Side-chain substitutions in an antibody Fv designed against a DUF559 protein

The starting design is an antibody Fv that sits across helices, strands and loops of a DUF559 domain-containing protein from Clostridia. All structures and outcomes described here are a model's predictions, and none comes from an experiment.

Target: MDEKKQYIHNKQLVSYAKKLRSQMTDEERKLWYCYLKEYPVRFIRQKVLFKYIADFYCPKAKLVIELDGSQHYEEKEMEYDKERTAFLNSKGIMVLRFTNSSIHNEFRNVCEYIEQTVNKRMENISYKAE

Starting design: VH: QVQLVQSGAEVKKPGSSVKVSCKASGGIFSEYIIHWVRQAPGQGLEWMGEIIPMYGETDYNQRFKGRVTITADESTSTAYMELSSLRSEDTAVYYCARTLDDSPYYAFDIWGQGTLVTVSS VL: DIVMTQTPLSLSVTPGQPASISCRSSQSERFKNFKQDVHWYLQKPGQSPQLLIYETSNRASGVPDRFSGSGSGTDFTLKISRVEAEDVGVYYCMQFFNNRFTFGQGTKLEIK

This is the structural model for those sequences.
Amino acid sequence: MDEKKQYIHNKQLVSYAKKLRSQMTDEERKLWYCYLKEYPVRFIRQKVLFKYIADFYCPKAKLVIELDGSQHYEEKEMEYDKERTAFLNSKGIMVLRFTNSSIHNEFRNVCEYIEQTVNKRMENISYKAE
Amino acid sequence: QVQLVQSGAEVKKPGSSVKVSCKASGGIFSEYIIHWVRQAPGQGLEWMGEIIPMYGETDYNQRFKGRVTITADESTSTAYMELSSLRSEDTAVYYCARTLDDSPYYAFDIWGQGTLVTVSS
Amino acid sequence: DIVMTQTPLSLSVTPGQPASISCRSSQSERFKNFKQDVHWYLQKPGQSPQLLIYETSNRASGVPDRFSGSGSGTDFTLKISRVEAEDVGVYYCMQFFNNRFTFGQGTKLEIK
Repeated sequence: MDEKKQYIHNKQLVSYAKKLRSQMTDEERKLWYCYLKEYPVRFIRQKVLFKYIADFYCPKAKLVIELDGSQHYEEKEMEYDKERTAFLNSKGIMVLRFTNSSIHNEFRNVCEYIEQTVNKRMENISYKAE
Repeated sequence: QVQLVQSGAEVKKPGSSVKVSCKASGGIFSEYIIHWVRQAPGQGLEWMGEIIPMYGETDYNQRFKGRVTITADESTSTAYMELSSLRSEDTAVYYCARTLDDSPYYAFDIWGQGTLVTVSS
Repeated sequence: DIVMTQTPLSLSVTPGQPASISCRSSQSERFKNFKQDVHWYLQKPGQSPQLLIYETSNRASGVPDRFSGSGSGTDFTLKISRVEAEDVGVYYCMQFFNNRFTFGQGTKLEIK
């Protein structure tokens, strides 16, 4: 496979992403509408990244945010999460995970952590004119 | 070379609808976010909304109160903007423009040539 | 929604002289510790807008180095070190906030 760019979109994966956007969990809706939607840099919901669907993705920071208990596929397993993170990390993408409990009970702390992470990522990522 | 080519000028009556097309060439359309921006005669630029063609996901400027519908057809690499219940103040040049959906810049780096829509009785 | 305020709204400049255009964002102080950016566009007479400066200070491809951008917080500036006849047109700043794109009202630059 030409990794440089035969980026072939999986129609089934795109269909799942569309479904996930229409069926967001309460925790996903809270994080999106109360914080990420108003964030100064763009986040995209249910972003298809290679063979995975990320709950939220910030292209500028190359940052994935995931909520525990989110159903991206019908296959949620401990080894799948580990493989997913390792693969995304190999592409320069950082993954943050938060529990649904932290969204309900420690929302302010979640938002502050996201802000600090985005700021650090943007300072560390080489900025180049294209 | 990446280009956005829009449909031609239109003259419409009040109360009707207009649908403007924006065809992309020279790139990978599924990587774009397509924006629509209008400019009334002698006025500034006003963002109307966007679509992410890969998902069909849209977001609209609430000023248009549901009169605007943006769609895309990946098979033809074409985005569309439909504005309904036209009024004389909708007379404007309508532009499409792009950002890449994982671009770090959020700038509109490629613009269409513009489509004049005239609404007159 | 934010408001992007440009000053001045109109400029008349003698060729070879500098020009400066300001853009102020009304955005919330909630993100005051996060670097904010604006983009600048030039719309020449009868043409589509074209990207001039992105992310506050970076020139787009093919843009002459007499154009420079700067700013921080809510205040941003576009400078032209030596105005030329081809620089006539309307200059717009733009910012992304709350999943919306907002333009300033524009600054018309004319040659005197």

Binder residues carry H: for the heavy chain or L: for the light, and target residues have no prefix. Numbering runs sequentially along each chain, following no antibody scheme.

The light chain covers the target from K37 to R42, with L:F31, L:F34 and L:F96 gathered around P40. In CDR-H2, H:Y55 lies against the strand residues K47 and V48. Acidic binder side chains pair with R21, R42, R45, K47 and K60. This design is the first reference, and each variant is built on, and compared with, the best design so far.

The first variant carries L:N99E in CDR-L3, where the asparagine shares a backbone hydrogen bond with K37. Predicted affinity decreases, and the reference stays. The model cannot place this variant reliably, so its contacts offer no explanation, though repulsion from nearby E38 is possible.

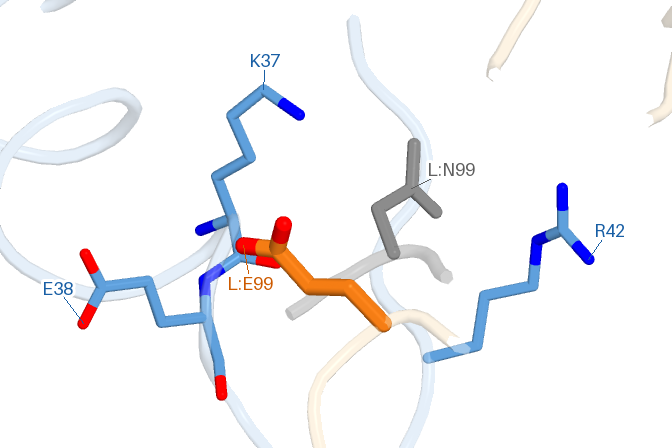
L:N99E beside K37, E38 and R42, with the old side chain gray, the new one orange and target residues blue. The close-ups each come from a single predicted structure, whose polar contacts are dashed; some don't hold up in repeat predictions, and the text doesn't count them.

H:D101I replaces a CDR-H3 aspartate that forms a salt bridge with K47. Predicted affinity increases greatly, and this variant becomes the reference. The isoleucine packs against I44 and K47, while neighboring H:D102 takes over the salt bridge. The H:P104 backbone gains a hydrogen bond to K60, although L:D37 loses its pairing there. The likely benefit is that nonpolar surface, including the lysine's hydrocarbon stem, is covered while the charge keeps a partner.

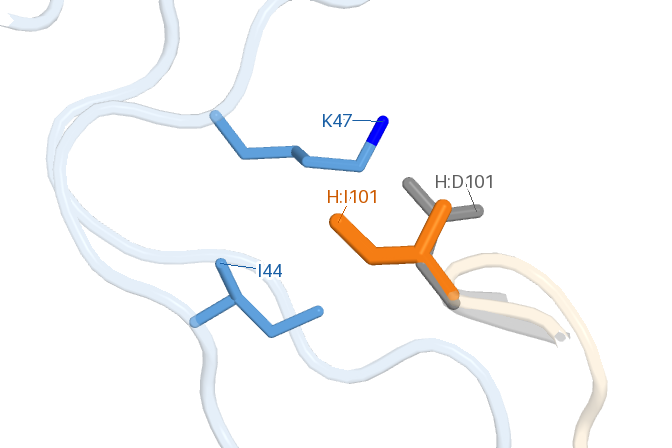
H:D101I with target residues I44 and K47.

The next variant combines H:S103D and L:F96H. The serine only grazes P59, while the phenylalanine rests on V41 and R42. Predicted affinity is about the same, and neither substitution is kept. Neither new residue holds a steady contact, but L:R30 gains a hydrogen bond to the C34 backbone and L:F31 settles against Y35 and E38. These CDR-L1 gains may offset the losses.

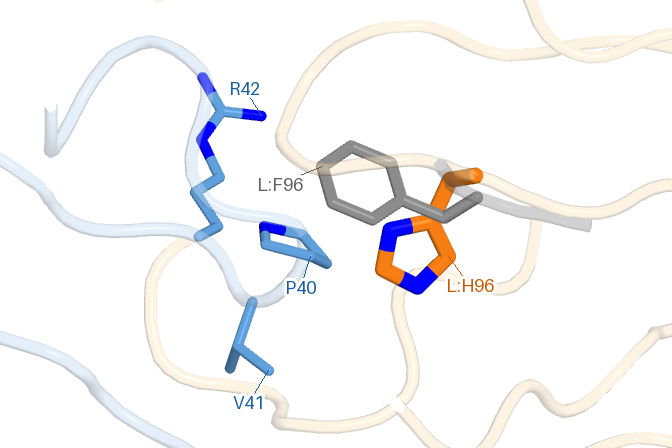
L:F96H with target residues P40, V41 and R42.

H:Y55R and H:Y105F change two tyrosines. In the reference, H:Y55 lies against V14, R21 and K47 and hydrogen-bonds to the V48 backbone. H:Y105 touches Y127 and E130 and bonds to the K128 backbone. By the model, this variant is far less likely to bind, and no dependable pose emerges. Both hydroxyls are gone, and the arginine may be repelled by its basic surroundings, but the two effects cannot be separated.

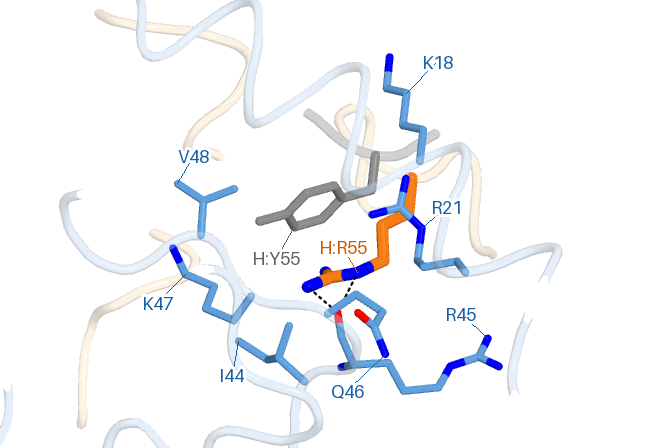
H:Y55R among target residues including R21, R45, K47 and V48.

H:L100G comes paired with L:N98D. The leucine has no lasting target contact, and the asparagine brushes E38. Predicted affinity decreases sharply. The aspartate puts a negative charge next to E38, and H:Y55 loses its packing on K47. Repulsion is a plausible cause, although the glycine, which also stays off the target, could loosen CDR-H3.

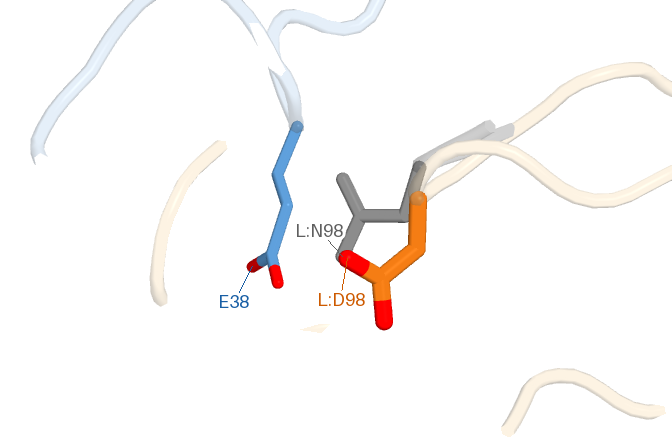
L:N98D beside target residue E38.

In CDR-H1, H:I33E replaces an isoleucine at the edge of contact with R42. The model finds this variant much less likely to bind and gives it no trustworthy placement. An acid near an arginine looks attractive, but H:E50 already pairs with R42, and another carboxylate in this spot may be costly to bury.

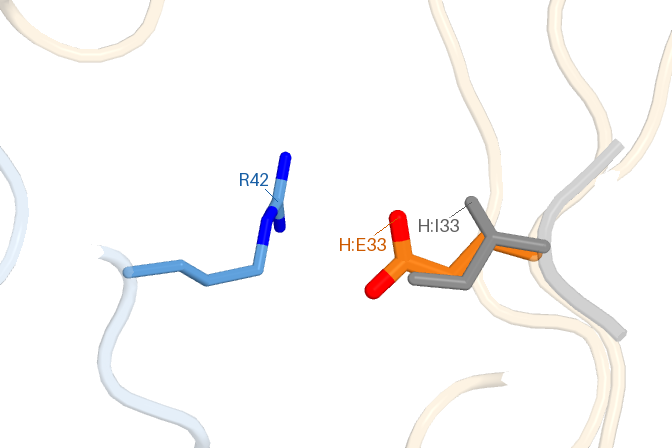
H:I33E beside target residue R42.

Another variant joins H:S30Y with H:Y55E. The serine has no stable contact in the reference, whereas the tyrosine meets V14, R21, K47 and V48. Predicted affinity decreases steeply, and the pose is uncertain. Glutamate complements the local charge but presumably cannot replace the ring's packing. The added bulk at H:30 may also contribute.

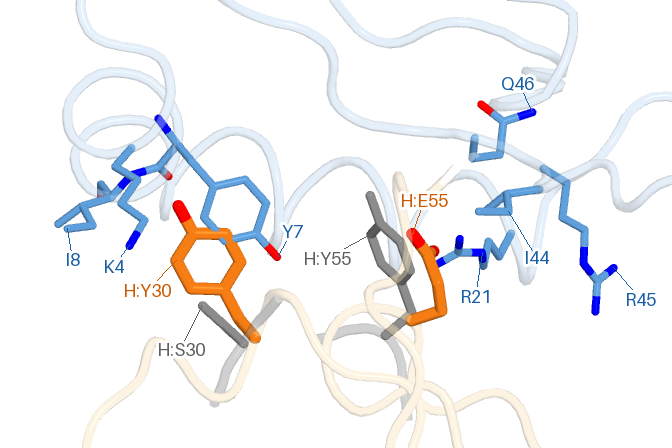
H:Y55E and H:S30Y laid onto the reference pose, with target residues including Y7, I8, R21 and R45.

H:Y55W alters that same tyrosine alone, at its seat beside the V48 backbone. The variant is far less likely to bind, by the model, and again cannot be placed with confidence. Tryptophan is aromatic but larger, and it lacks the hydroxyl, which suggests that this site depends on tyrosine's particular shape and hydrogen bond.

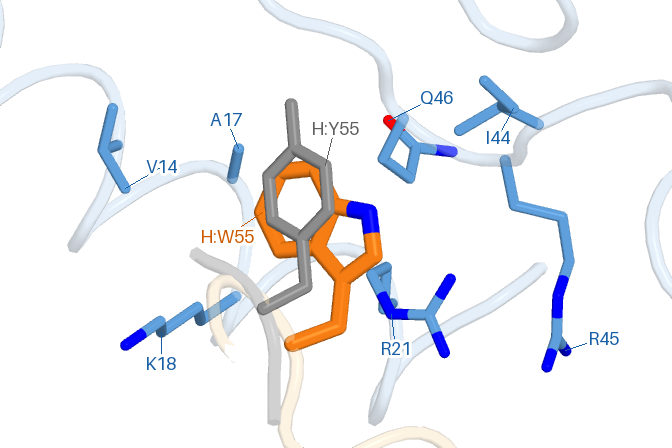
H:Y55W among target residues including V14, A17, K18 and R21.

H:Y106E and L:D37E come next. The tyrosine packs against R42 and K60 and bonds to the R42 backbone, while the aspartate has no steady partner. Predicted affinity increases, and both substitutions enter the reference. H:E106 forms a salt bridge with R42, and L:E37 just reaches K60. CDR-L3 also engages P40, through L:F97 packing and a backbone hydrogen bond from L:N98. Either the new charge pair or the closer loop fit could account for the gain.

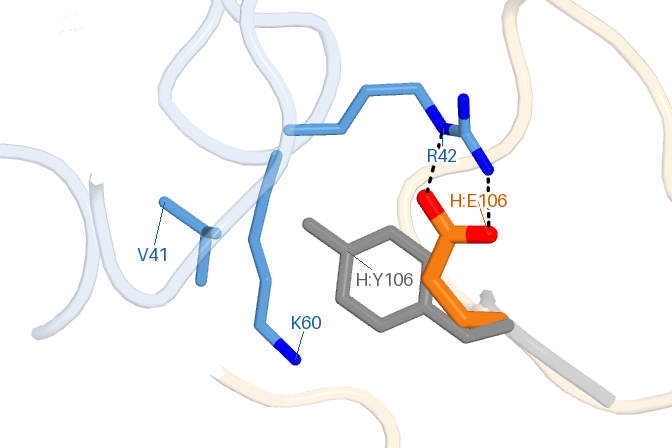
H:Y106E with target residues V41, R42 and K60.

H:P53V is combined with L:N98G. The CDR-H2 proline makes no regular target contact, while the asparagine leans on E38 and shares a backbone hydrogen bond with P40. By the model, this variant is more likely to bind, and it becomes the reference. Glycine keeps the P40 bond, and valine stays off the target. No new contact explains the improvement, though either substitution might ease strain in its loop.

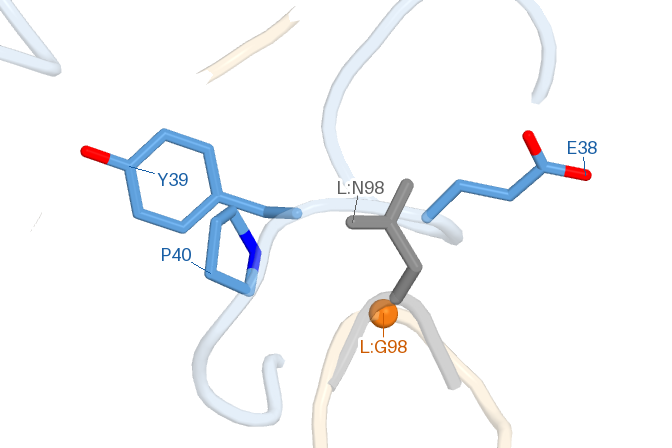
L:N98G with target residues E38, Y39 and P40.

H:S103N and L:E55S replace a serine that skims P59 and a CDR-L2 glutamate paired with K60. Predicted affinity is essentially unchanged, so the reference stands. The asparagine finds no steady partner and the new serine hardly reaches K60, but L:E37 now forms a salt bridge with that lysine, and the H:P104 backbone bonds to it. One acid appears able to cover for another.

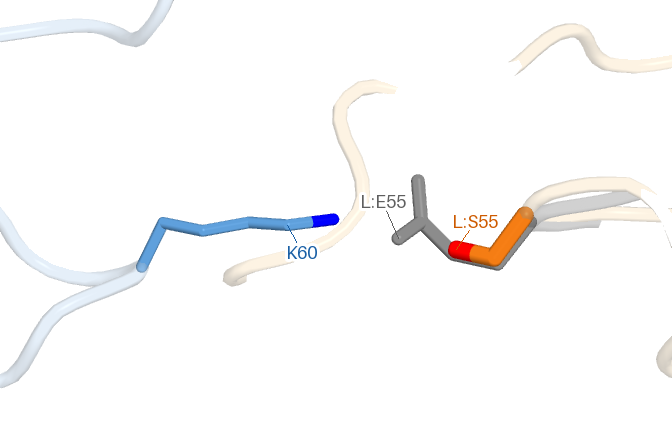
L:E55S beside target residue K60.

Within CDR-H3, H:I101L and H:E106Q change the residue lying on I44 and K47 and the one paired with R42. The model rates this variant about as likely to bind, and it is not carried forward. Leucine covers the same residues, and glutamine hydrogen-bonds to R42 while still packing against it. A charge at H:106 thus seems dispensable, although a new salt bridge between H:D59 and K37 may mask a cost.

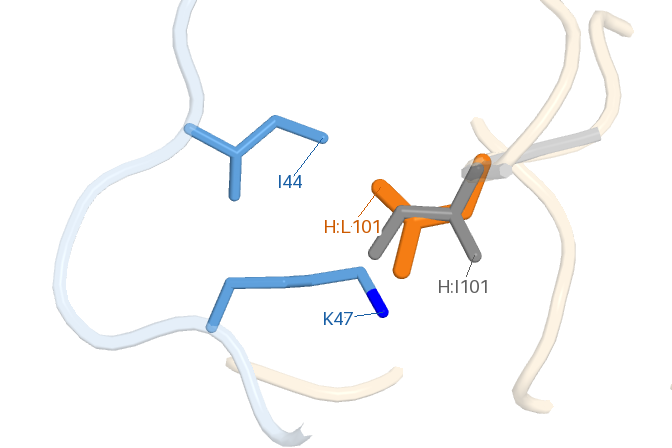
H:I101L with target residues I44 and K47.

H:I33V shortens an isoleucine that, in the current reference, rests against R42. Predicted affinity holds level, and isoleucine stays. Valine loses steady contact, while H:P104 picks up packing on Y127. Taken with the glutamate variant, this suggests that nonpolar character matters more at H:33 than touching R42.

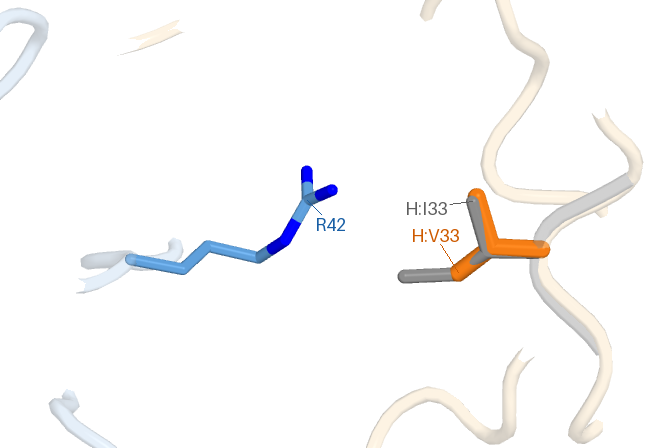
H:I33V beside target residue R42.

L:G98W replaces the glycine whose backbone bonds to P40. Predicted affinity decreases, and glycine is retained. Tryptophan makes only glancing contact with E38, Y39 and P40. The P40 hydrogen bond disappears, as does the one from L:R30 to C34. The large ring probably keeps the light-chain loops from approaching the target backbone.

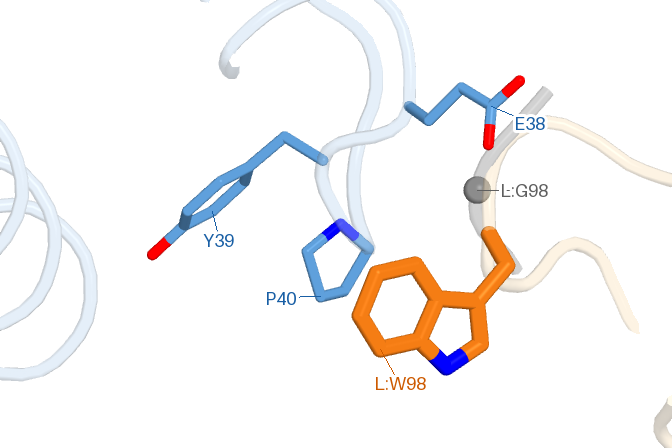
L:G98W with target residues E38, Y39 and P40.

H:E57D and L:F96Y alter a glutamate that bridges R21 and R45 and a phenylalanine lying on V41 and R42. Predicted affinity shows no clear change, and neither is adopted. Aspartate keeps both salt bridges, and tyrosine keeps the ring contacts while adding P40. Each apparently preserves the chemistry its site uses.

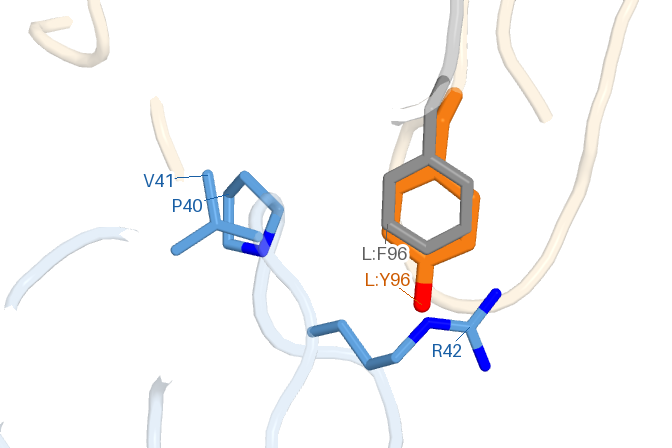
L:F96Y with target residues P40, V41 and R42.

In CDR-L1, L:F34G removes a ring that sits against P40, V41 and M122. By the model, the variant is about equally likely to bind, and the reference remains. Glycine makes no lasting contact and nothing new compensates, so the contacts do not explain this tolerance. A side chain can look well packed yet add little to the prediction.

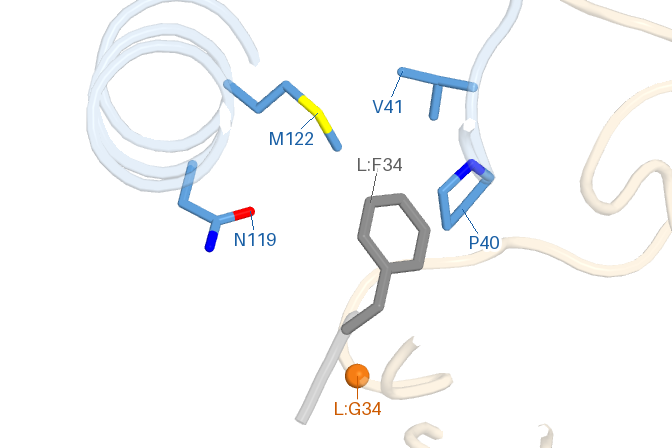
L:F34G with target residues P40, V41, N119 and M122.

The best design of the series carries H:P53V, H:D101I, H:Y106E, L:D37E and L:N98G. Its predicted affinity is far higher than that of the starting design, and its interface is modelled with confidence.

Final design: VH: QVQLVQSGAEVKKPGSSVKVSCKASGGIFSEYIIHWVRQAPGQGLEWMGEIIVMYGETDYNQRFKGRVTITADESTSTAYMELSSLRSEDTAVYYCARTLIDSPYEAFDIWGQGTLVTVSS VL: DIVMTQTPLSLSVTPGQPASISCRSSQSERFKNFKQEVHWYLQKPGQSPQLLIYETSNRASGVPDRFSGSGSGTDFTLKISRVEAEDVGVYYCMQFFGNRFTFGQGTKLEIK

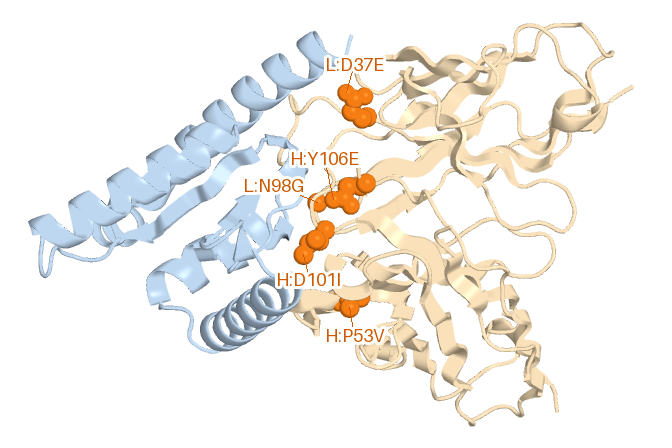
The final complex, with the target pale blue, the binder pale orange and side chains that differ from the start as orange spheres.

Against this target, the predictions favor tyrosine at H:55, packed among V14, R21 and K47 and bonded to the V48 backbone. They favor an aliphatic residue at H:101 over I44 and K47, with H:D102 supplying the charge partner. The other basic residues are met by acids: H:50 for R42, H:57 for R21 and R45, and L:55 or L:37 for K60. Beside R42, glutamate or glutamine suits H:106, and isoleucine or valine suits H:33.

Around P40, the favored design has glycine at L:98, allowing a close backbone approach, and a group of light-chain aromatic rings, of which L:F34 can be spared. The predictions argue against tryptophan at H:55 or L:98 and against glutamate at H:33 or L:99. Charged residues at H:55 and an acid at L:98, next to E38, also look unfavorable, though that evidence comes only from paired substitutions.